The surface this binder covers is a patch of beta strands, flanking loops and a little helix on the UPF0340 protein GX138_01700, from a Bacillota bacterium. Two binder helices and the loop between them lie across it. Every structure and binding effect here is computed, not measured.

Target sequence: MDPAALKQEAEDVVLEIVEKGKLQPGQLLVVGCSTSEIRGKRIGSDSSAETAAYVYEGLVGAAQKAGILLAFQGCEHINRSLVVPLQFAEKYDLTQVNVIPVAEAGGAMSAHAYKNYPDSIVVSDLDGRAHAGLDIGNTFIAMHLRKVAVPLRLNHNSIGEAAVQAAYTRLPLVGGQRAVYSLAQEPNRS

Starting binder: GSEEDISEEEYESKLQWVLMYIESIKKYPDFTEEEMENILEKLRELGKFLKEYKDFDFEELFN

Structure prediction before any mutation:
Amino acid sequence: MDPAALKQEAEDVVLEIVEKGKLQPGQLLVVGCSTSEIRGKRIGSDSSAETAAYVYEGLVGAAQKAGILLAFQGCEHINRSLVVPLQFAEKYDLTQVNVIPVAEAGGAMSAHAYKNYPDSIVVSDLDGRAHAGLDIGNTFIAMHLRKVAVPLRLNHNSIGEAAVQAAYTRLPLVGGQRAVYSLAQEPNRS
Amino acid sequence: GSEEDISEEEYESKLQWVLMYIESIKKYPDFTEEEMENILEKLRELGKFLKEYKDFDFEELFN
């Protein structure tokens, strides 16, 4: 697997999510990543740790360009706890936990993020506050999305051999046709 | 076993997405036509996949 290609594919996916999902600076994209799905059946390719590093570099590079935050979901052995920016966890009073993601238990991406993502902590849950989600290789991230989520149709729809799914979120509309959603907007029709 | 069958983990991941979207449709009737088309297309894609694995009854989820 070409390291530069993995990095570029990850970058392209995140930037497309930001563009089509209209993510704003400071919003959070939750990432679930299976490095085994990225590697597929390629014998003699990079290790799970090397694959995670290449993909992580693309994800973080794109996030920095867009001004967004990332959360990295851990694997089942730590109850899918997440590496998140401290400032996000404090803003939403998320519950910090003391477990350390390790690669040997199937958590190569979260282990890499734990070591390298600056000013981050591990939390038990996002409490449904993620602004968008990126599922690389059939992970469990849908529960982290705030209401309401809409699937994104991506042109960049794979990283390595892993299929990608993504969704963005927006505020739900409550009320009905007579409700006001902008102070400059009039509810009646012309 | 069948080497072409999906893993239980892949099934559960796709099912979680389906359940989330269906709950959203039932609770929030305010999706635009474009958004609803995207959701329904994704649900058909995922539902077809789930039906092949466990005789998943996609129609039952809309009741």

Residues numbered above 100 are the target's, and the rest are the binder's unless marked otherwise. Each design is built on, and compared with, the best one so far, called the parent.

The first design combines Phe31Ile, in the loop, with Lys42Thr, in the second helix. Phe31 rests on Val148, and Lys42 on Pro151. The predicted association with the target is favored over the parent's, so both replacements stay. Ile31 only grazes the target, but Thr42 keeps Pro151 and hydrogen-bonds to Arg153. Removing a positive charge near that arginine plausibly helps.

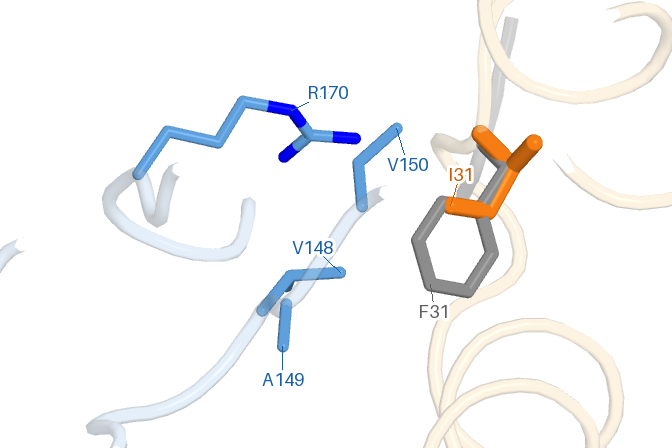
Phe31Ile near Val148, Val150 and Arg170, with the old side chain gray, the new one orange and the target blue. Throughout, dashed lines are the polar contacts of just the one model drawn; the text goes by what most predictions agree on, which may be fewer bonds.

Next come Glu23Lys and Ile39Ser. Glu23, in the first helix, forms a salt bridge with Lys147, while Ile39, in the second, lies against Pro151. So edited, the binder is predicted to bind much less strongly. It finds no reliable placement, perhaps because lysine now faces lysine and serine offers little nonpolar surface.

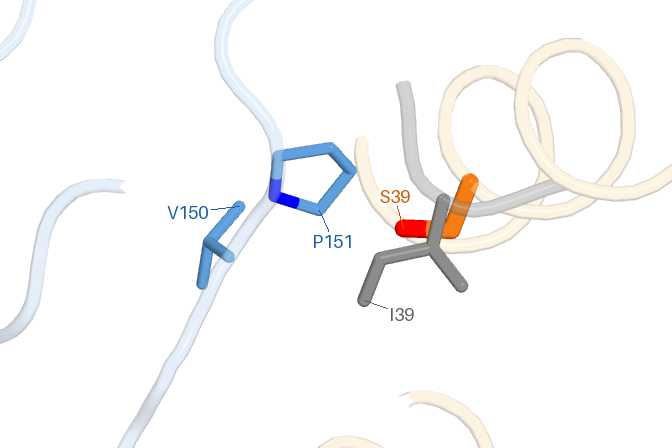
Ile39Ser beside Val150 and Pro151, laid onto the parent's pose.

Glu35Asp is paired with Ile39Leu, again at the Pro151 contact. Glu35, in the second helix, leans on Val150, hydrogen-bonds to Tyr168 and forms a salt bridge with Arg170. For this variant, predicted binding deteriorates sharply. Its position on the target is uncertain, which suggests that reach or branching matters even when charge and hydrophobicity are preserved.

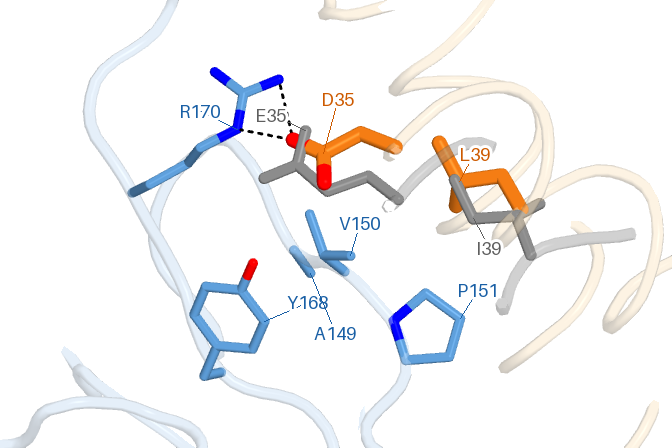
Glu35Asp and Ile39Leu with Val150, Pro151, Tyr168 and Arg170.

Tyr21Ile comes with Glu41Arg. In the first helix, Tyr21 covers Ala149, Val150, Pro151 and Ala167; in the second, Glu41 just brushes Arg153. The computed call: far worse. Ile21 retains only Pro151, and Arg41 puts a positive charge against Arg153. Lost coverage and repulsion could both contribute.

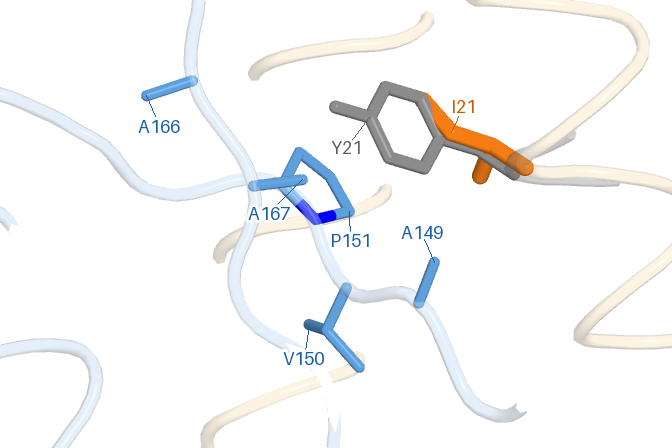
Tyr21Ile with Ala149, Val150, Pro151 and Ala167.

Another design tries Tyr21Phe on that same patch, with Asn38Ser in the second helix, where Asn38 touches Arg153. As far as predicted binding goes, the pair is beneficial, and it joins the parent. Phe21 keeps the tyrosine's contacts, and Ser38 hydrogen-bonds to the Pro151 backbone. The gain may come from that bond or from dropping a hydroxyl on a nonpolar surface.

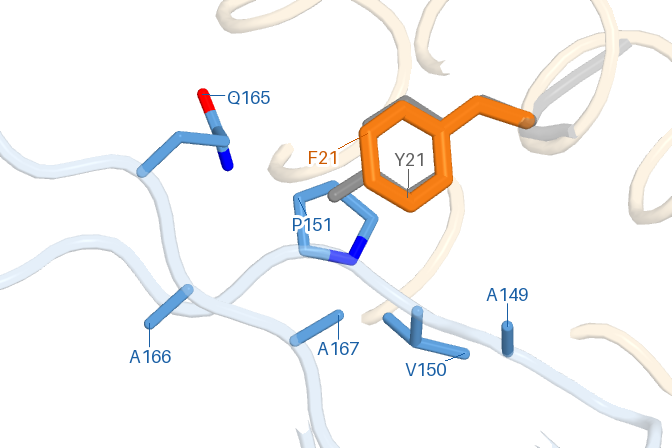
Tyr21Phe with Ala149, Val150, Pro151 and Ala167.

Glu12Met and Gln16Ser both sit in the first helix. Glu12 touches Phe140, while Gln16 spans Phe140, Ala142 and Met143 and bonds to the Ala142 backbone. In terms of modelled binding, this is neither a gain nor a loss, and the parent stands. Met12 still meets Phe140, but Ser16 hardly reaches Ala142. A new bond from Ser13 to the Asn138 backbone may compensate.

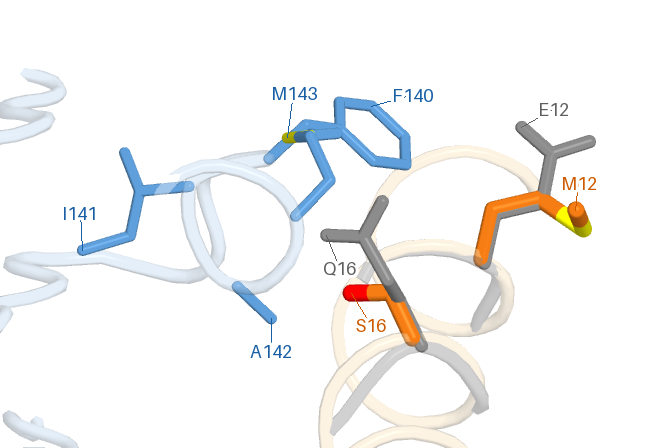
Gln16Ser and Glu12Met with Phe140, Ala142 and Met143.

Tyr28Arg is tried with Glu41Ile. Tyr28, in the loop, nestles against Lys147, Val148 and Pro172, and Glu41 now has a salt bridge with Arg153. The predicted association is strongly disfavored relative to the parent. No dependable arrangement emerges; adding a positive charge and removing a negative one probably suits this basic region poorly.

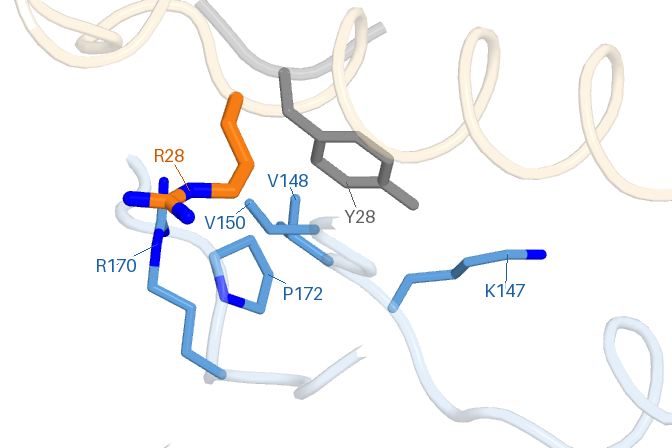
Tyr28Arg near Lys147, Val148 and Pro172, laid onto the parent's pose.

Phe21Tyr restores the hydroxyl over the Ala149 to Pro151 stretch, while Ile31Val trims a residue that skims Val148, Val150 and Arg170. With these replacements, the binder is expected to bind less strongly. Tyr21 misses Ala167, and Val31 loses Val150. That fits a preference for phenylalanine at 21, though the valine could share responsibility.

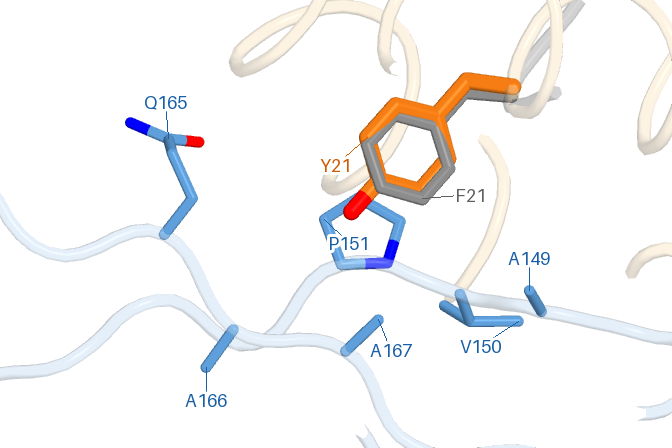
Phe21Tyr with Ala149, Val150, Pro151 and Ala167.

Now take Ser24Ala with Asp30Asn. Ser24, in the first helix, hydrogen-bonds to the Ala149 backbone, and Asp30, in the loop, holds Arg170 and Leu173. For this variant, predicted binding deteriorates. Alanine has no hydroxyl to offer, and Asn30 bonds to the Leu173 and Gly175 backbones but loses Arg170, salt bridge included. Either loss could account for it.

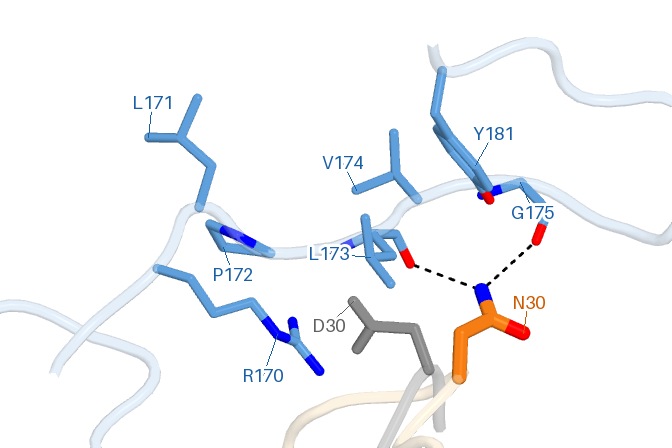
Asp30Asn with Arg170, Leu173 and Gly175.

Glu9Tyr and Glu35Trp each exchange an acid for an aromatic. Glu9 sits near the target's like-charged Glu76, and Glu35 engages Val150, Tyr168 and Arg170. The predicted call: far worse. The binder has no well-defined position. Any relief of repulsion is probably outweighed by putting a bulky, neutral ring where a salt bridge was.

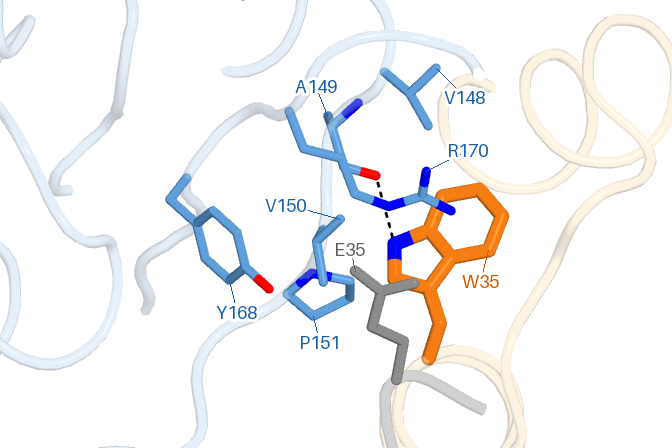
Glu35Trp with Val150, Tyr168 and Arg170.

Glu12Gln alters a Phe140 contact, and Phe62Leu a third-helix residue with no lasting contact with the target. For modelled binding, the pair is beneficial, and both are carried forward. Gln12 only brushes Phe140, Leu62 stays uninvolved, and Glu9 no longer sits close to the target's Glu76. Less repulsion may help, but the contacts offer no clear explanation.

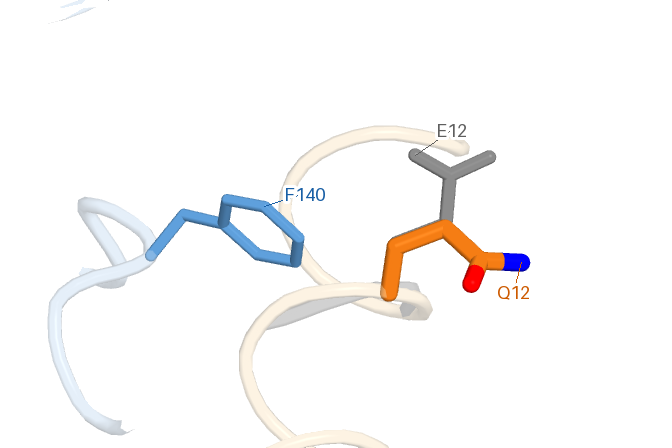
Glu12Gln beside Phe140.

Lys14Ile and Ser24Thr change first-helix residues that hydrogen-bond to Asn138 and the Ala149 backbone, respectively. In terms of predicted binding, this is a large step backward. Ile14 touches Asn138 but cannot bond to it with its side chain. Thr24 keeps its bond, yet Phe21 loses Ala149, possibly crowded by the extra methyl.

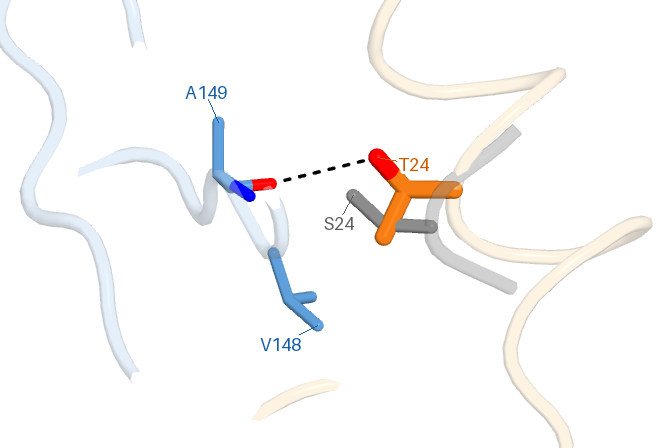
Ser24Thr with Val148 and Ala149.

Ser24Thr returns at the Ala149 contact, now with Ser38Ile, where the serine bonds to the Pro151 backbone. The computed association is disfavored relative to the parent. Thr24 again keeps its bond while Phe21 loses Ala149, strengthening the suspicion of crowding. Ile38 merely leans on Pro151, and Thr42 loses its bond to Arg153.

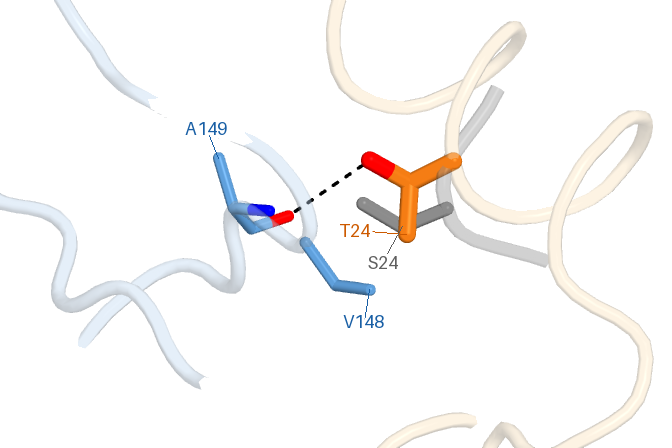
Ser24Thr beside Val148 and Ala149.

Asp30Gly replaces the acid holding Arg170 and Leu173, and Leu46Phe enlarges a second-helix residue that just reaches Gln165. This binder is predicted to bind less strongly. Phe46 makes fuller contact with Gln165, but Gly30 retains only a backbone bond to Arg170. As with asparagine, the missing salt bridge is a likely cost.

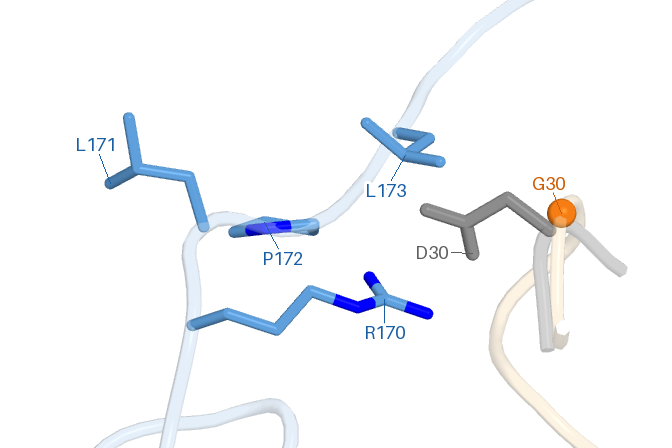
Asp30Gly with Arg170 and Leu173.

Lys14Leu, at the Asn138 bond, accompanies Trp17Leu in the same helix. Trp17 hydrogen-bonds to Asp135 and lies among Ile141, Ala142, Leu145, Gln165 and Ala167. For this variant, computed binding deteriorates greatly. Leu14 touches Asn138 without bonding, and Leu17 reaches only Ala142 and Gln165. Leucine seems too small for the tryptophan's site and lacks its ring NH.

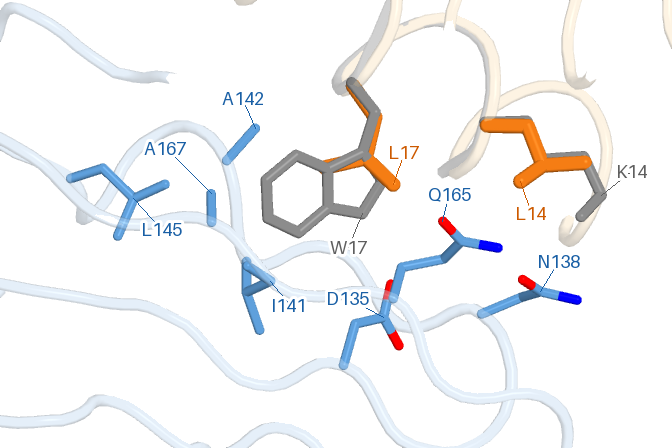
Trp17Leu and Lys14Leu with Asp135, Asn138, Ile141, Ala142, Leu145, Gln165 and Ala167.

Lys14Ile, again at the Asn138 bond, is combined with Asp55Gly, in a loop making no steady contact. The modelled call: far worse. The binder cannot be placed with confidence. Glycine might loosen the fold, but every design with a nonpolar residue at 14 fares badly, which points toward the lysine.

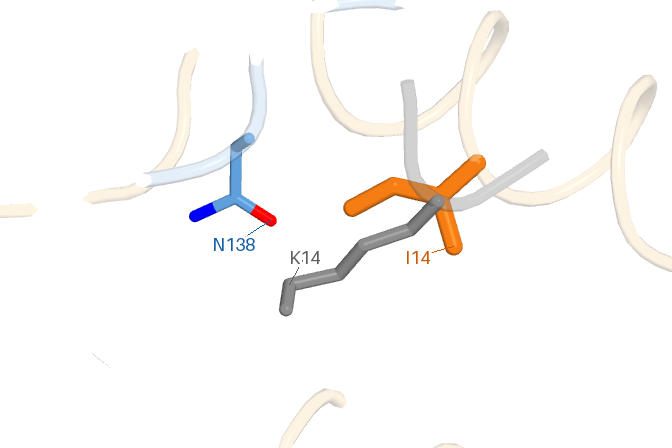
Lys14Ile near Asn138, laid onto the parent's pose.

Tyr28Glu and Ile31Leu both change the loop, where Tyr28 meets Lys147, Val148 and Pro172 and Ile31 skims Val148, Val150 and Arg170. As far as predicted binding goes, they are very detrimental. Glu28 gains a salt bridge with Arg170 and a bond to the Leu173 backbone, which Asp30 loses, but it abandons Lys147 and Pro172. Leu31 only grazes Arg170. Since designs with either charge at 28 suffer, the ring itself probably matters.

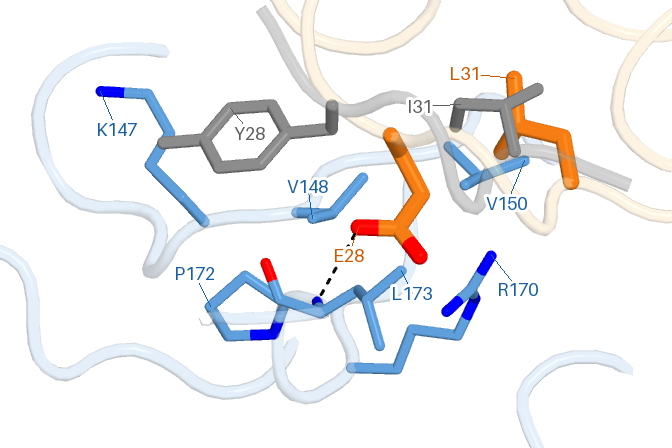
Tyr28Glu and Ile31Leu with Lys147, Val148, Arg170, Pro172 and Leu173.

Gln16Glu is paired with Thr42Lys. Gln16 touches Phe140 and bonds to the Ile141 and Ala142 backbones, while Thr42 meets Pro151 and bonds to Arg153. In terms of expected binding, this is a large step back from the parent. Glu16 keeps only Phe140, Lys42 only Pro151, and Glu45 loses its salt bridge with Arg153. Serine was tolerated at 16, so the likelier trouble is the new charge there or the lysine's return near Arg153.

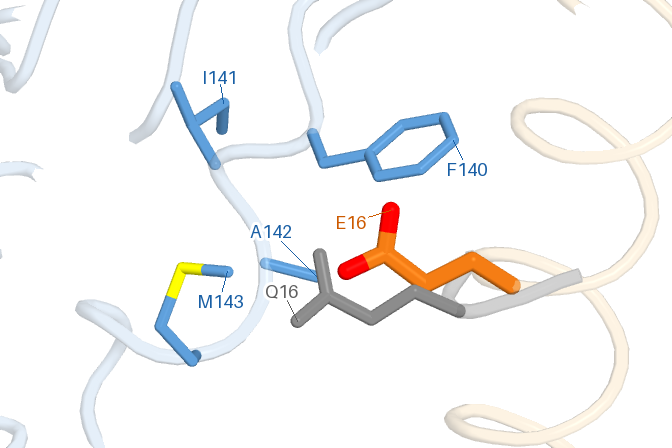
Gln16Glu with Phe140, Ile141 and Ala142.

The best design overall carries Glu12Gln, Tyr21Phe, Phe31Ile, Asn38Ser, Lys42Thr and Phe62Leu. It is predicted to bind far better than the start, with a confidently modelled interface.

Its sequence: GSEEDISEEEYQSKLQWVLMFIESIKKYPDITEEEMESILETLRELGKFLKEYKDFDFEELLN

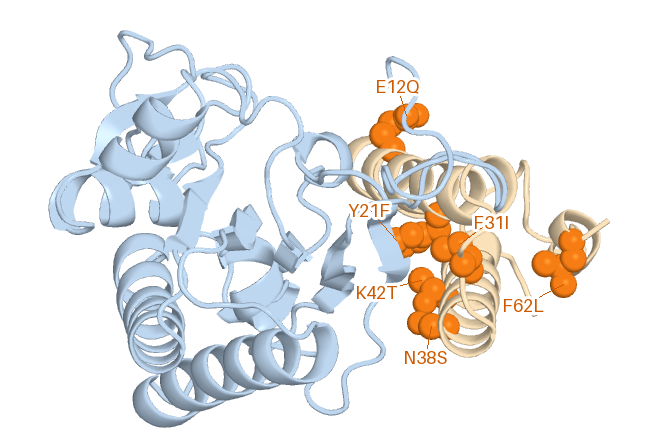
The final complex, with the target pale blue, the binder pale orange and side chains that differ from the start as orange spheres.

Replacements came in pairs, so individual preferences remain inferences. The predictions favor a nonpolar center with aromatic anchors: Trp17 reaching Asp135 and the surface around Ile141, Phe21 over Ala149 to Pro151, Tyr28 against Val148 and Pro172, and Ile39 on Pro151. Around it, they favor small hydroxyl side chains, with Ser24 and Ser38 bonding to the target's backbone and Thr42 to Arg153. Lys14 serves Asn138, and acids answer the target's positive charges: Glu23 for Lys147, Asp30 and Glu35 for Arg170, and Glu41 and Glu45 for Arg153.

Positions 12 and 16 appear to tolerate different uncharged residues. The predictions argue against positive charges near Lys147 or Arg153, nonpolar residues at 14, losing the aromatic anchors, and assuming that a similar side chain will do at 24, 30, 35 or 39.